# Designing a minibinder against a DUF4351 protein

The target is the DUF4351 domain-containing protein from Leptolyngbya sp. NIES-2104.

Target sequence: MLGLDFNQEPRAIREAKEEGREEGREVEAIAFVTRLLDRRLGQELSESLRSRLSTLPLPLLEDLGEALLDFTTVSDLEQWLAEHS

Starting binder sequence: SAENERKAARIDKLINLIDEAFNEVVAEAKREKGPEAGEETRSHLKPLAEKIKSSLRKRKAALKQQ

Predicted complex (target, then binder):
């Protein structure tokens, strides 16, 4: 019974794990930015807006995280999304 | 000025809001996936939270130059 080198990963497996970590960070960023928006705007976002936020790639989520500092109403968020999605 | 003091206080409130949202997301991850996952989430989000707060601190500092 030969021992398998379970510590050595093929390149394809390592790359898939790195992509999974990237997707996990995206989900975490969506959750964080969504909570910031809820608190910033003083209301829960509609399901439609939450769905649109969940489609944003990480760079746009980071941009939104800084842009939301200037929002005062839900309309500001809607306008921003229309311009960036 | 009174306007600049009001803007600075609003920035302080936004920084607190960021900390609260950050802590809530970490706590949710801990509840759903356990304490190790919660700390991983903290590590991933900390750079973003600090970047946004850094922007706010720069705005606050600019108010004192006016």

All structures and binding outcomes here are computed predictions, with no experimental measurement behind them.

## 1. Glu40Val

Problem: What happens when Glu40Val puts a hydrophobic side chain in place of an acid on the binder's second helix?

Solution: Predicted affinity is essentially unchanged, and the starting design stays. Binder Glu40 only grazes target Glu28, and valine makes no lasting contact, so there seems little to gain or lose here.

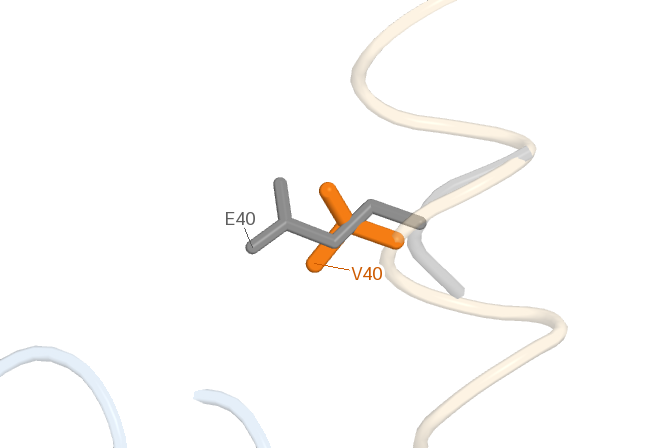
Glu40Val, with the old side chain gray and the new one orange; target residues, blue in close-ups, are too distant to be drawn here. Each close-up shows one of several predicted models, with close polar atoms joined by dashes; the text follows the consensus of the predictions, so the two can differ.

## 2. Leu17Glu

Problem: How does the binder respond to Leu17Glu, which adds a negative charge to its first helix?

Solution: The change is computed to be neutral and is not kept. Binder Leu17 rests against target Leu36 and Arg39, whereas glutamate only skims these two and target Arg40. Attraction to the arginines may offset the lost packing, although no salt bridge forms.

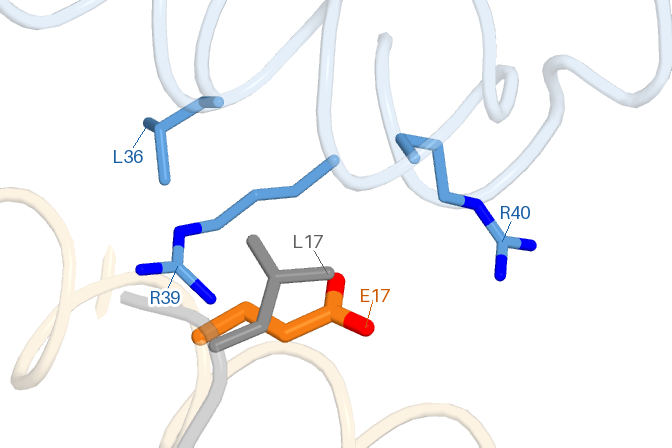
Leu17Glu beside target Leu36, Arg39 and Arg40.

## 3. Val25Asp and Arg59Phe

Problem: What follows from making Val25Asp on the first helix together with Arg59Phe on the second?

Solution: Predicted affinity decreases sharply, so the starting design stands. Binder Val25 sits against target Ala31, Phe32 and Arg35, while binder Arg59 lies on target Leu69 and forms a salt bridge with target Asp70. The altered binder cannot be placed reliably, leaving its contacts unknown. A charge beside an aromatic ring could be costly, as could losing the salt bridge, but the two effects cannot be separated.

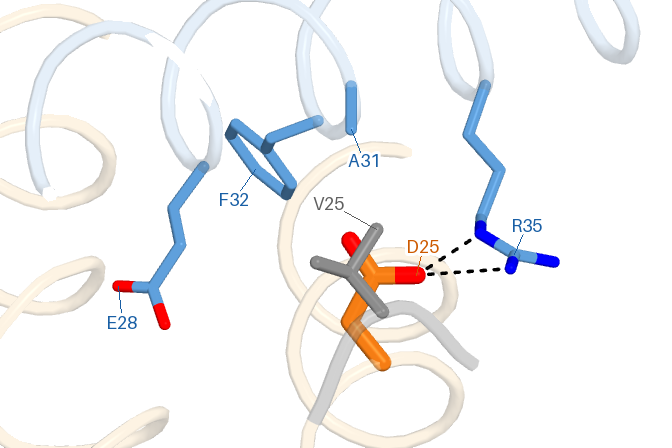
Val25Asp with target Glu28, Ala31, Phe32 and Arg35.

## 4. Leu45Tyr

Problem: What does Leu45Tyr do by bringing an aromatic ring to the second helix?

Solution: It produces a large predicted loss and is dropped. Binder Leu45 fits against target Glu28 and Phe32, and with tyrosine no dependable bound arrangement emerges. A space that suits leucine is plausibly too tight for a rigid ring tipped with a hydroxyl.

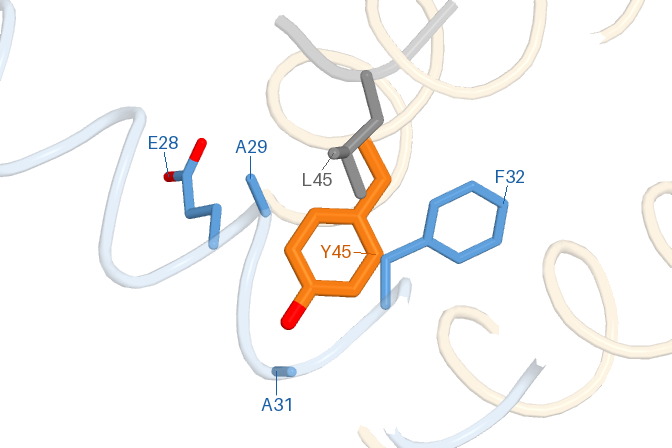
Leu45Tyr near target Glu28, Ala29, Ala31 and Phe32.

## 5. Arg10Lys and Glu24Asp

Problem: Arg10Lys and Glu24Asp shorten two side chains on the first helix while preserving their charges. How does this design fare?

Solution: The pair is computed to be favorable, and both changes carry forward. Binder Arg10 lies near the like charge of target Arg40, while Lys10 has no persistent contact in this model. Binder Glu24 forms salt bridges with target Arg35 and Arg39, and Asp24 keeps only the latter. Reduced repulsion or a better-placed acid could explain the result, but neither change is tested alone.

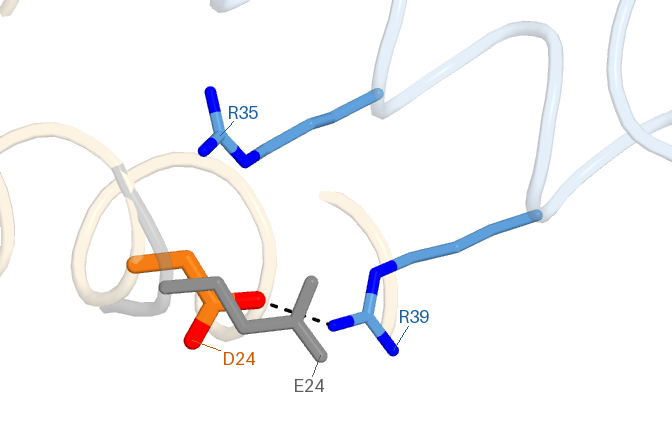
Glu24Asp with target Arg35 and Arg39.

## 6. Leu14Met and Leu45Arg

Problem: What comes of combining Leu14Met on the first helix with Leu45Arg on the second?

Solution: The combination is predicted to diminish binding greatly, and neither change is kept. Beforehand, binder Leu14 touches target Arg40, and binder Leu45 meets target Glu28 and Phe32. Afterward, the binder's placement is too uncertain to read. Methionine is a mild substitute, so suspicion falls on putting a charge against target Phe32. That fits the sensitivity seen with Leu45Tyr, though Leu14Met may contribute.

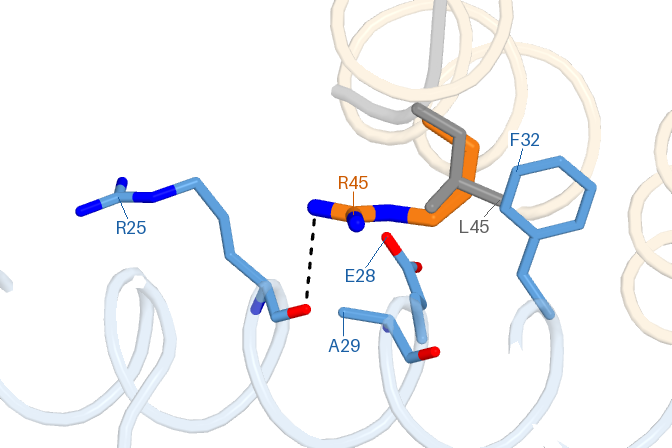
Leu45Arg among target Arg25, Glu28, Ala29 and Phe32.

## 7. Ser55Arg

Problem: What is the effect of Ser55Arg, which gives the second helix a long, positive side chain?

Solution: Predicted affinity increases, making this the best design so far. Binder Ser55 scarcely reaches target Leu69. Arginine forms salt bridges with target Glu62, Asp63 and Glu66 and also lies along Glu66, so its reach and charge appear to suit this acidic cluster.

Contacts shift elsewhere too. Binder Ile11 gains target Leu69, and binder Leu14 moves from target Arg40 to Leu68 and Leu69. Binder Val25 and Ile52 lose target Ala31 and Leu69, respectively.

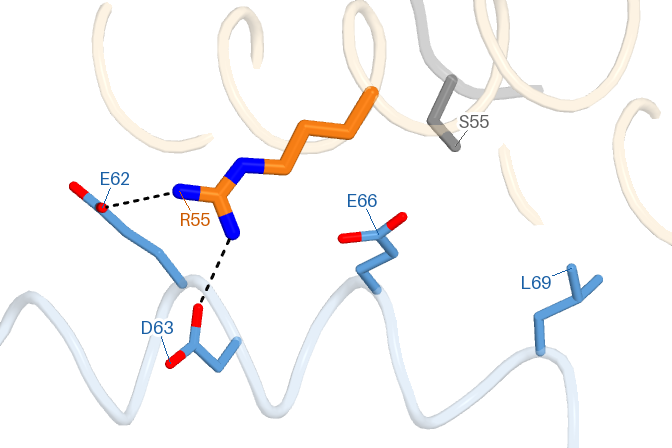
Ser55Arg with target Glu62, Asp63, Glu66 and Leu69.

## 8. Ile11Val and Ile52Asn

Problem: Ile11Val trims one binder isoleucine, and Ile52Asn makes another polar. What is the result?

Solution: The design is computed to be strongly unfavorable and is set aside. Binder Val11 lacks the contact Ile11 makes with target Leu69. Binder Ile52 presses on target Glu62 and Gly65, whereas asparagine only brushes target Phe32, Gly65 and Glu66. Binder Leu14, Leu48 and Lys51 also lose packing against target Leu68, Leu58 and Glu62, respectively. This suggests a general loosening, to which either change may contribute.

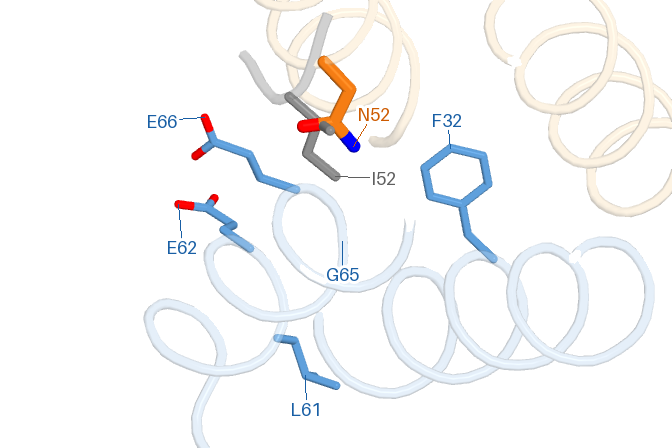
Ile52Asn near target Phe32, Leu61, Glu62, Gly65 and Glu66.

## 9. Glu20Gln

Problem: What happens when Glu20Gln removes a charge from the first helix while keeping a similar shape?

Solution: Predicted binding holds level, and Glu20 stays. The binder's glutamate lies against target Arg39 and forms a salt bridge with it. Glutamine keeps the packing and offers a hydrogen bond instead, which suggests that the charge is dispensable.

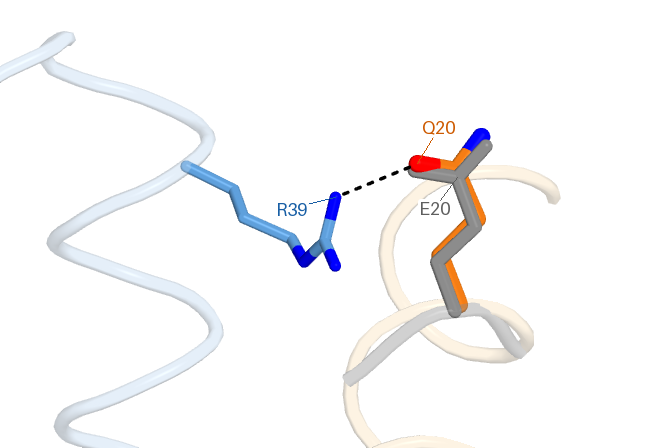
Glu20Gln beside target Arg39.

## 10. Ile11Glu and Ala49Trp

Problem: How does the binder fare with an acid from Ile11Glu and a large ring from Ala49Trp?

Solution: There is a predicted loss, and neither change carries forward. Binder Glu11 gives up isoleucine's contact with target Leu69, while binder Trp49 touches only target Phe32, as alanine does. Binder Leu14 leaves target Leu68 and Leu69 for Arg40. Although binder Asp24 and Val25 gain packing on target Arg35 and Ala31, respectively, uncovering the two target leucines may cost more. Either change could drive that shift.

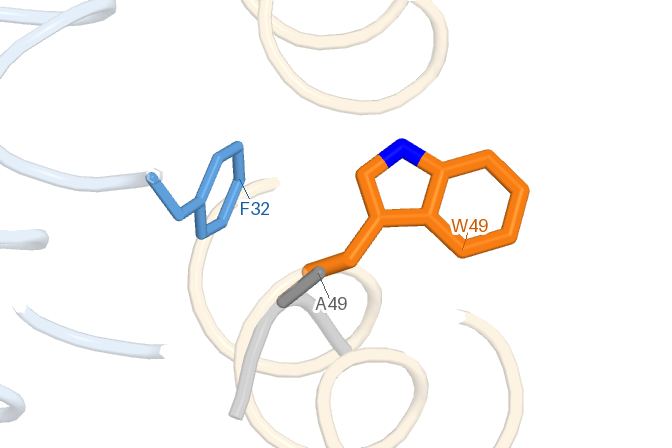
Ala49Trp beside target Phe32.

## 11. Lys64Ala

Problem: What does Lys64Ala do near the end of the binder's second helix?

Solution: It makes no appreciable difference to predicted affinity and is not adopted. Neither lysine nor alanine holds a contact with the target, which probably explains the indifference.

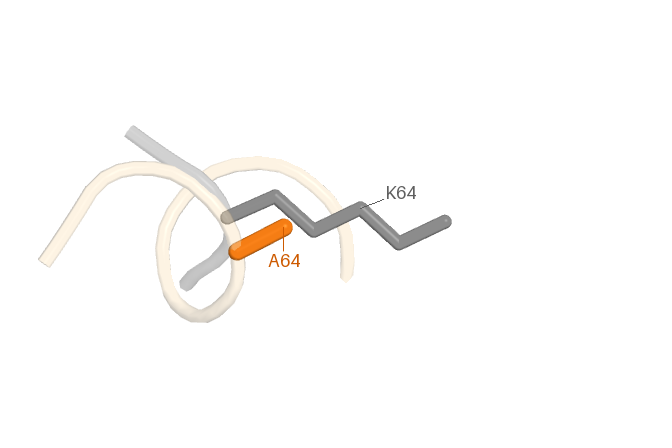
Lys64Ala, with no target residue near enough to be drawn.

## 12. Ala21Thr

Problem: Ala21Thr adds a hydroxyl and a methyl group on the first helix. What follows?

Solution: The change is predicted to boost binding and joins the best design so far. Binder Ala21 nestles against target Phe32, Arg35 and Leu36. Threonine keeps all three and adds both packing and a hydrogen bond with target Arg39. Its mixed character seems suited to this border between hydrophobic and charged residues, even though binder Ile18 and Val25 lose their packing on target Phe32.

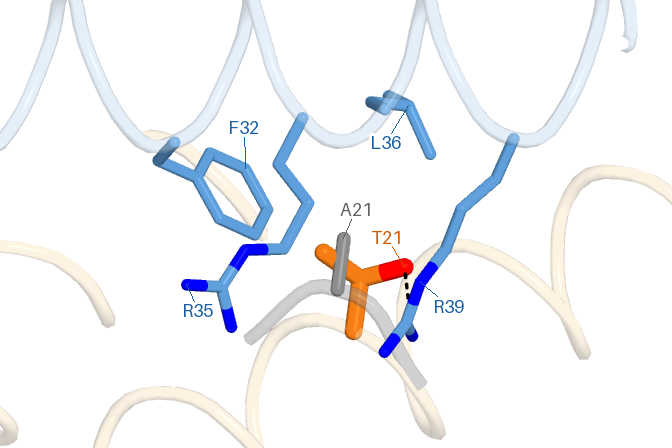
Ala21Thr with target Phe32, Arg35, Leu36 and Arg39.

## 13. Lys10Arg and Arg55Ser

Problem: What happens when Lys10Arg and Arg55Ser restore two of the binder's starting residues?

Solution: Predicted affinity decreases, so Lys10 and Arg55 remain. In these models, either residue at binder position 10 sits near target Arg40 and hydrogen bonds to the backbone of target Leu69. Binder Ser55 still touches target Glu66 but lacks arginine's salt bridges with target Glu62 and Asp63, and neighboring contacts with Glu66 rearrange. The missing bridges are the likelier cause, given the predicted gain from Ser55Arg alone.

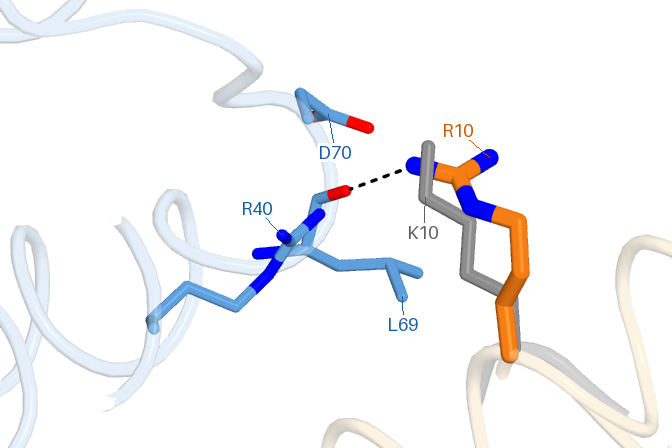
Lys10Arg near target Arg40, Leu69 and Asp70.

## 14. Leu56Lys

Problem: How does Leu56Lys, a further positive charge on the second helix, affect the design?

Solution: A large predicted loss follows, and leucine stays. Binder Leu56 covers target Glu66 and Leu69, while lysine retains only Leu69 and forms no salt bridge. Binder Ile11, Leu14 and Arg59 also lose packing with target Leu69, Leu68 and Glu66, respectively. Leu56 appears to support a hydrophobic cluster involving both binder helices, so a nearby target acid is not sufficient reason to add a positive charge.

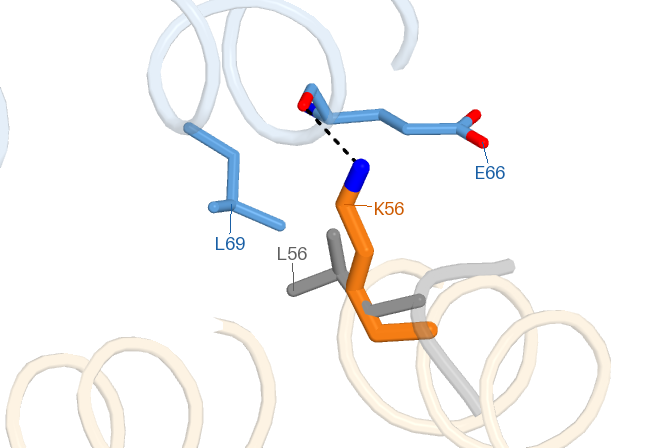
Leu56Lys with target Glu66 and Leu69.

## 15. Glu20Leu

Problem: What is the effect of making binder position 20 hydrophobic with Glu20Leu?

Solution: Computed affinity stays about the same, and the change is not kept. In the best design so far, Glu20 makes only glancing contact with target Arg39, and leucine does likewise. Together with Glu20Gln, this points to a tolerant position at the rim of the interface.

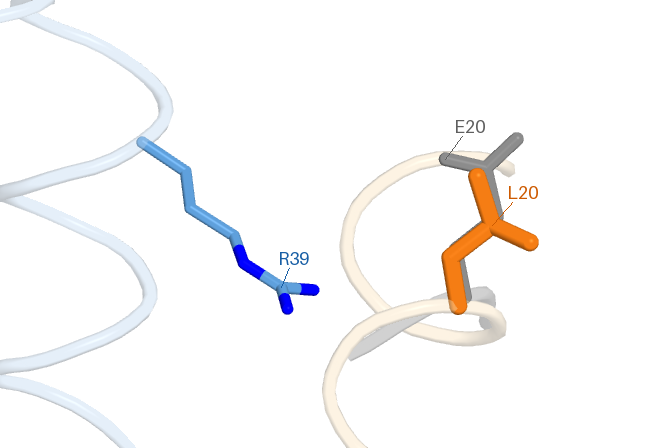
Glu20Leu beside target Arg39.

## 16. Phe22Pro and Ile52Val

Problem: What results from Phe22Pro within the first helix and Ile52Val on the second?

Solution: The pair is computed to be unfavorable and is discarded. Binder Phe22 hardly meets target Phe32, whereas proline rests against it. Binder Ile52 lies on target Gly65, and valine adds target Glu62 and Glu66. Other packing appears too, although binder Thr21 loses its packing on target Arg39. The contacts do not readily explain the outcome. Proline may strain the helix, but its effect is not isolated.

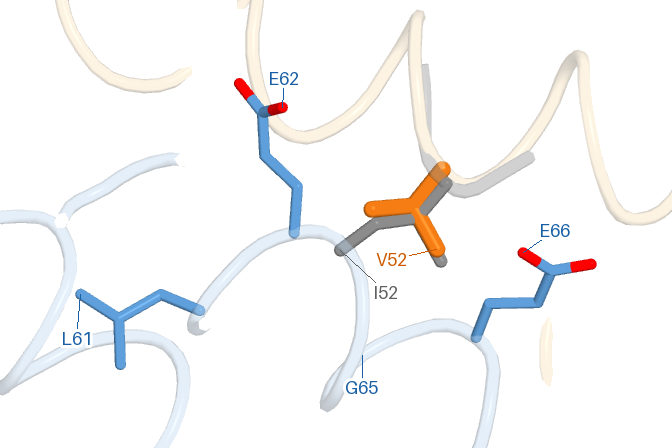
Ile52Val with target Leu61, Glu62, Gly65 and Glu66.

## 17. Asp24His and Ile52Thr

Problem: Asp24His replaces a binder acid, and Ile52Thr introduces a smaller, polar side chain. How do they fare together?

Solution: They are predicted to diminish binding, leaving the best design so far unchanged. Binder position 24 trades its salt bridge with target Arg39 for a hydrogen bond to target Arg35. Binder Thr52 touches target Gly65 as isoleucine does. Elsewhere, binder Leu48 loses target Leu58, and binder His44 gains packing on target Glu28. The lost charge pair, the reduced hydrophobic surface, or both could be responsible.

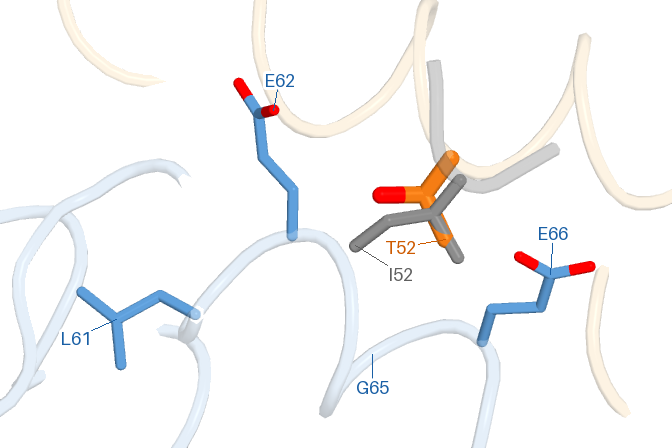
Ile52Thr near target Leu61, Glu62, Gly65 and Glu66.

## 18. His44Tyr and Ile52Tyr

Problem: What happens when His44Tyr and Ile52Tyr place two tyrosines on the second helix?

Solution: Predicted affinity decreases, and both changes are dropped. Binder Tyr44 keeps histidine's contact with target Arg25 but loses its hydrogen bond to target Glu28. Binder Tyr52 reaches beyond target Gly65 to Phe32, Leu36 and Glu66, and hydrogen bonds to the backbone of target Glu62. Meanwhile, binder Ile11 and Leu14 come away from the target's Leu68 and Leu69 patch. The larger ring may displace the first helix, though the lost hydrogen bond could also matter.

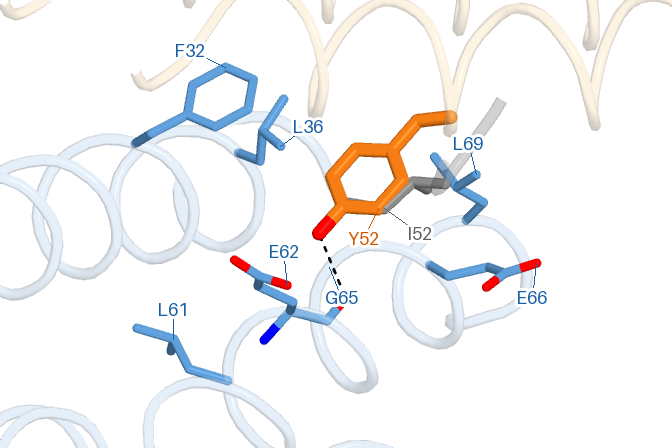
Ile52Tyr among target Phe32, Leu36, Leu61, Glu62, Gly65, Glu66 and Leu69.

## 19. Glu28Arg and Arg59Lys

Problem: On the binder, Glu28Arg reverses one charge while Arg59Lys preserves another. What is the net effect?

Solution: The design is computed to be about equal to the best design so far and is not adopted. Binder Glu28 forms a salt bridge with target Arg35, whereas Arg28 puts a like charge there. Binder position 59 keeps its packing on target Glu66 and switches its salt bridge from target Asp70 to Glu66. These bridges may contribute little, or the two changes may offset each other.

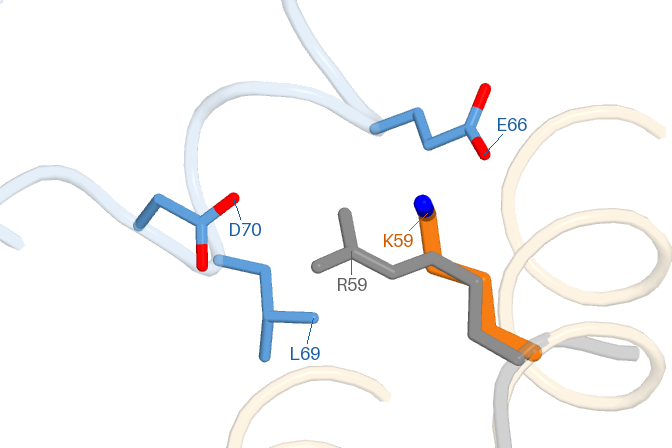
Arg59Lys with target Glu66, Leu69 and Asp70.

## What the predictions favor

The overall best is design 12, which carries Arg10Lys, Ala21Thr, Glu24Asp and Ser55Arg. It shows a large predicted gain over the start, and its interface is modelled with confidence.

Final binder sequence: SAENERKAAKIDKLINLIDETFNDVVAEAKREKGPEAGEETRSHLKPLAEKIKSRLRKRKAALKQQ

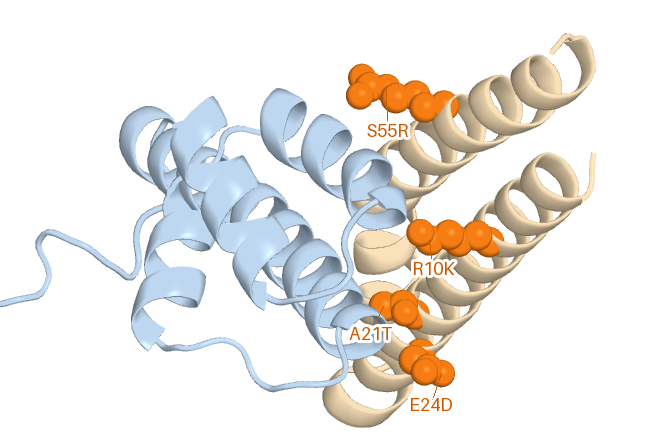
The whole final complex, with the target pale blue, the binder pale orange and the side chains that differ from the start as orange spheres.

The predictions favor a binder with a hydrophobic center and complementary charges on either side. Binder Leu45, Leu48 and Ala49 cover target Phe32, and binder Leu17 and Ile18 meet target Leu36. Binder Ile11, Leu14 and Leu56 gather at the target's Leu68 and Leu69 patch, where lost packing repeatedly accompanies a predicted loss. Binder Ile52 covers target Gly65; every design replacing it is computed to be unfavorable, though each carries a second change.

On the target's acidic side, the predictions favor a long, positive arginine at binder position 55, reaching target Glu62 and Asp63. On its basic side, they favor a small hydrogen-bonding threonine at binder position 21, facing target Arg39. Binder Asp24 pairs with the same arginine, although its predicted benefit is seen only together with Lys10. Binder positions 17, 20, 40 and 64 tolerate the changes tried.

The clearest things to avoid are tyrosine at binder position 45 and lysine at 56, both sites where the predictions prefer leucine. Paired changes also caution, less firmly, against charges at binder positions 11, 25 and 45, polar or bulky residues at 52, and proline within the first helix.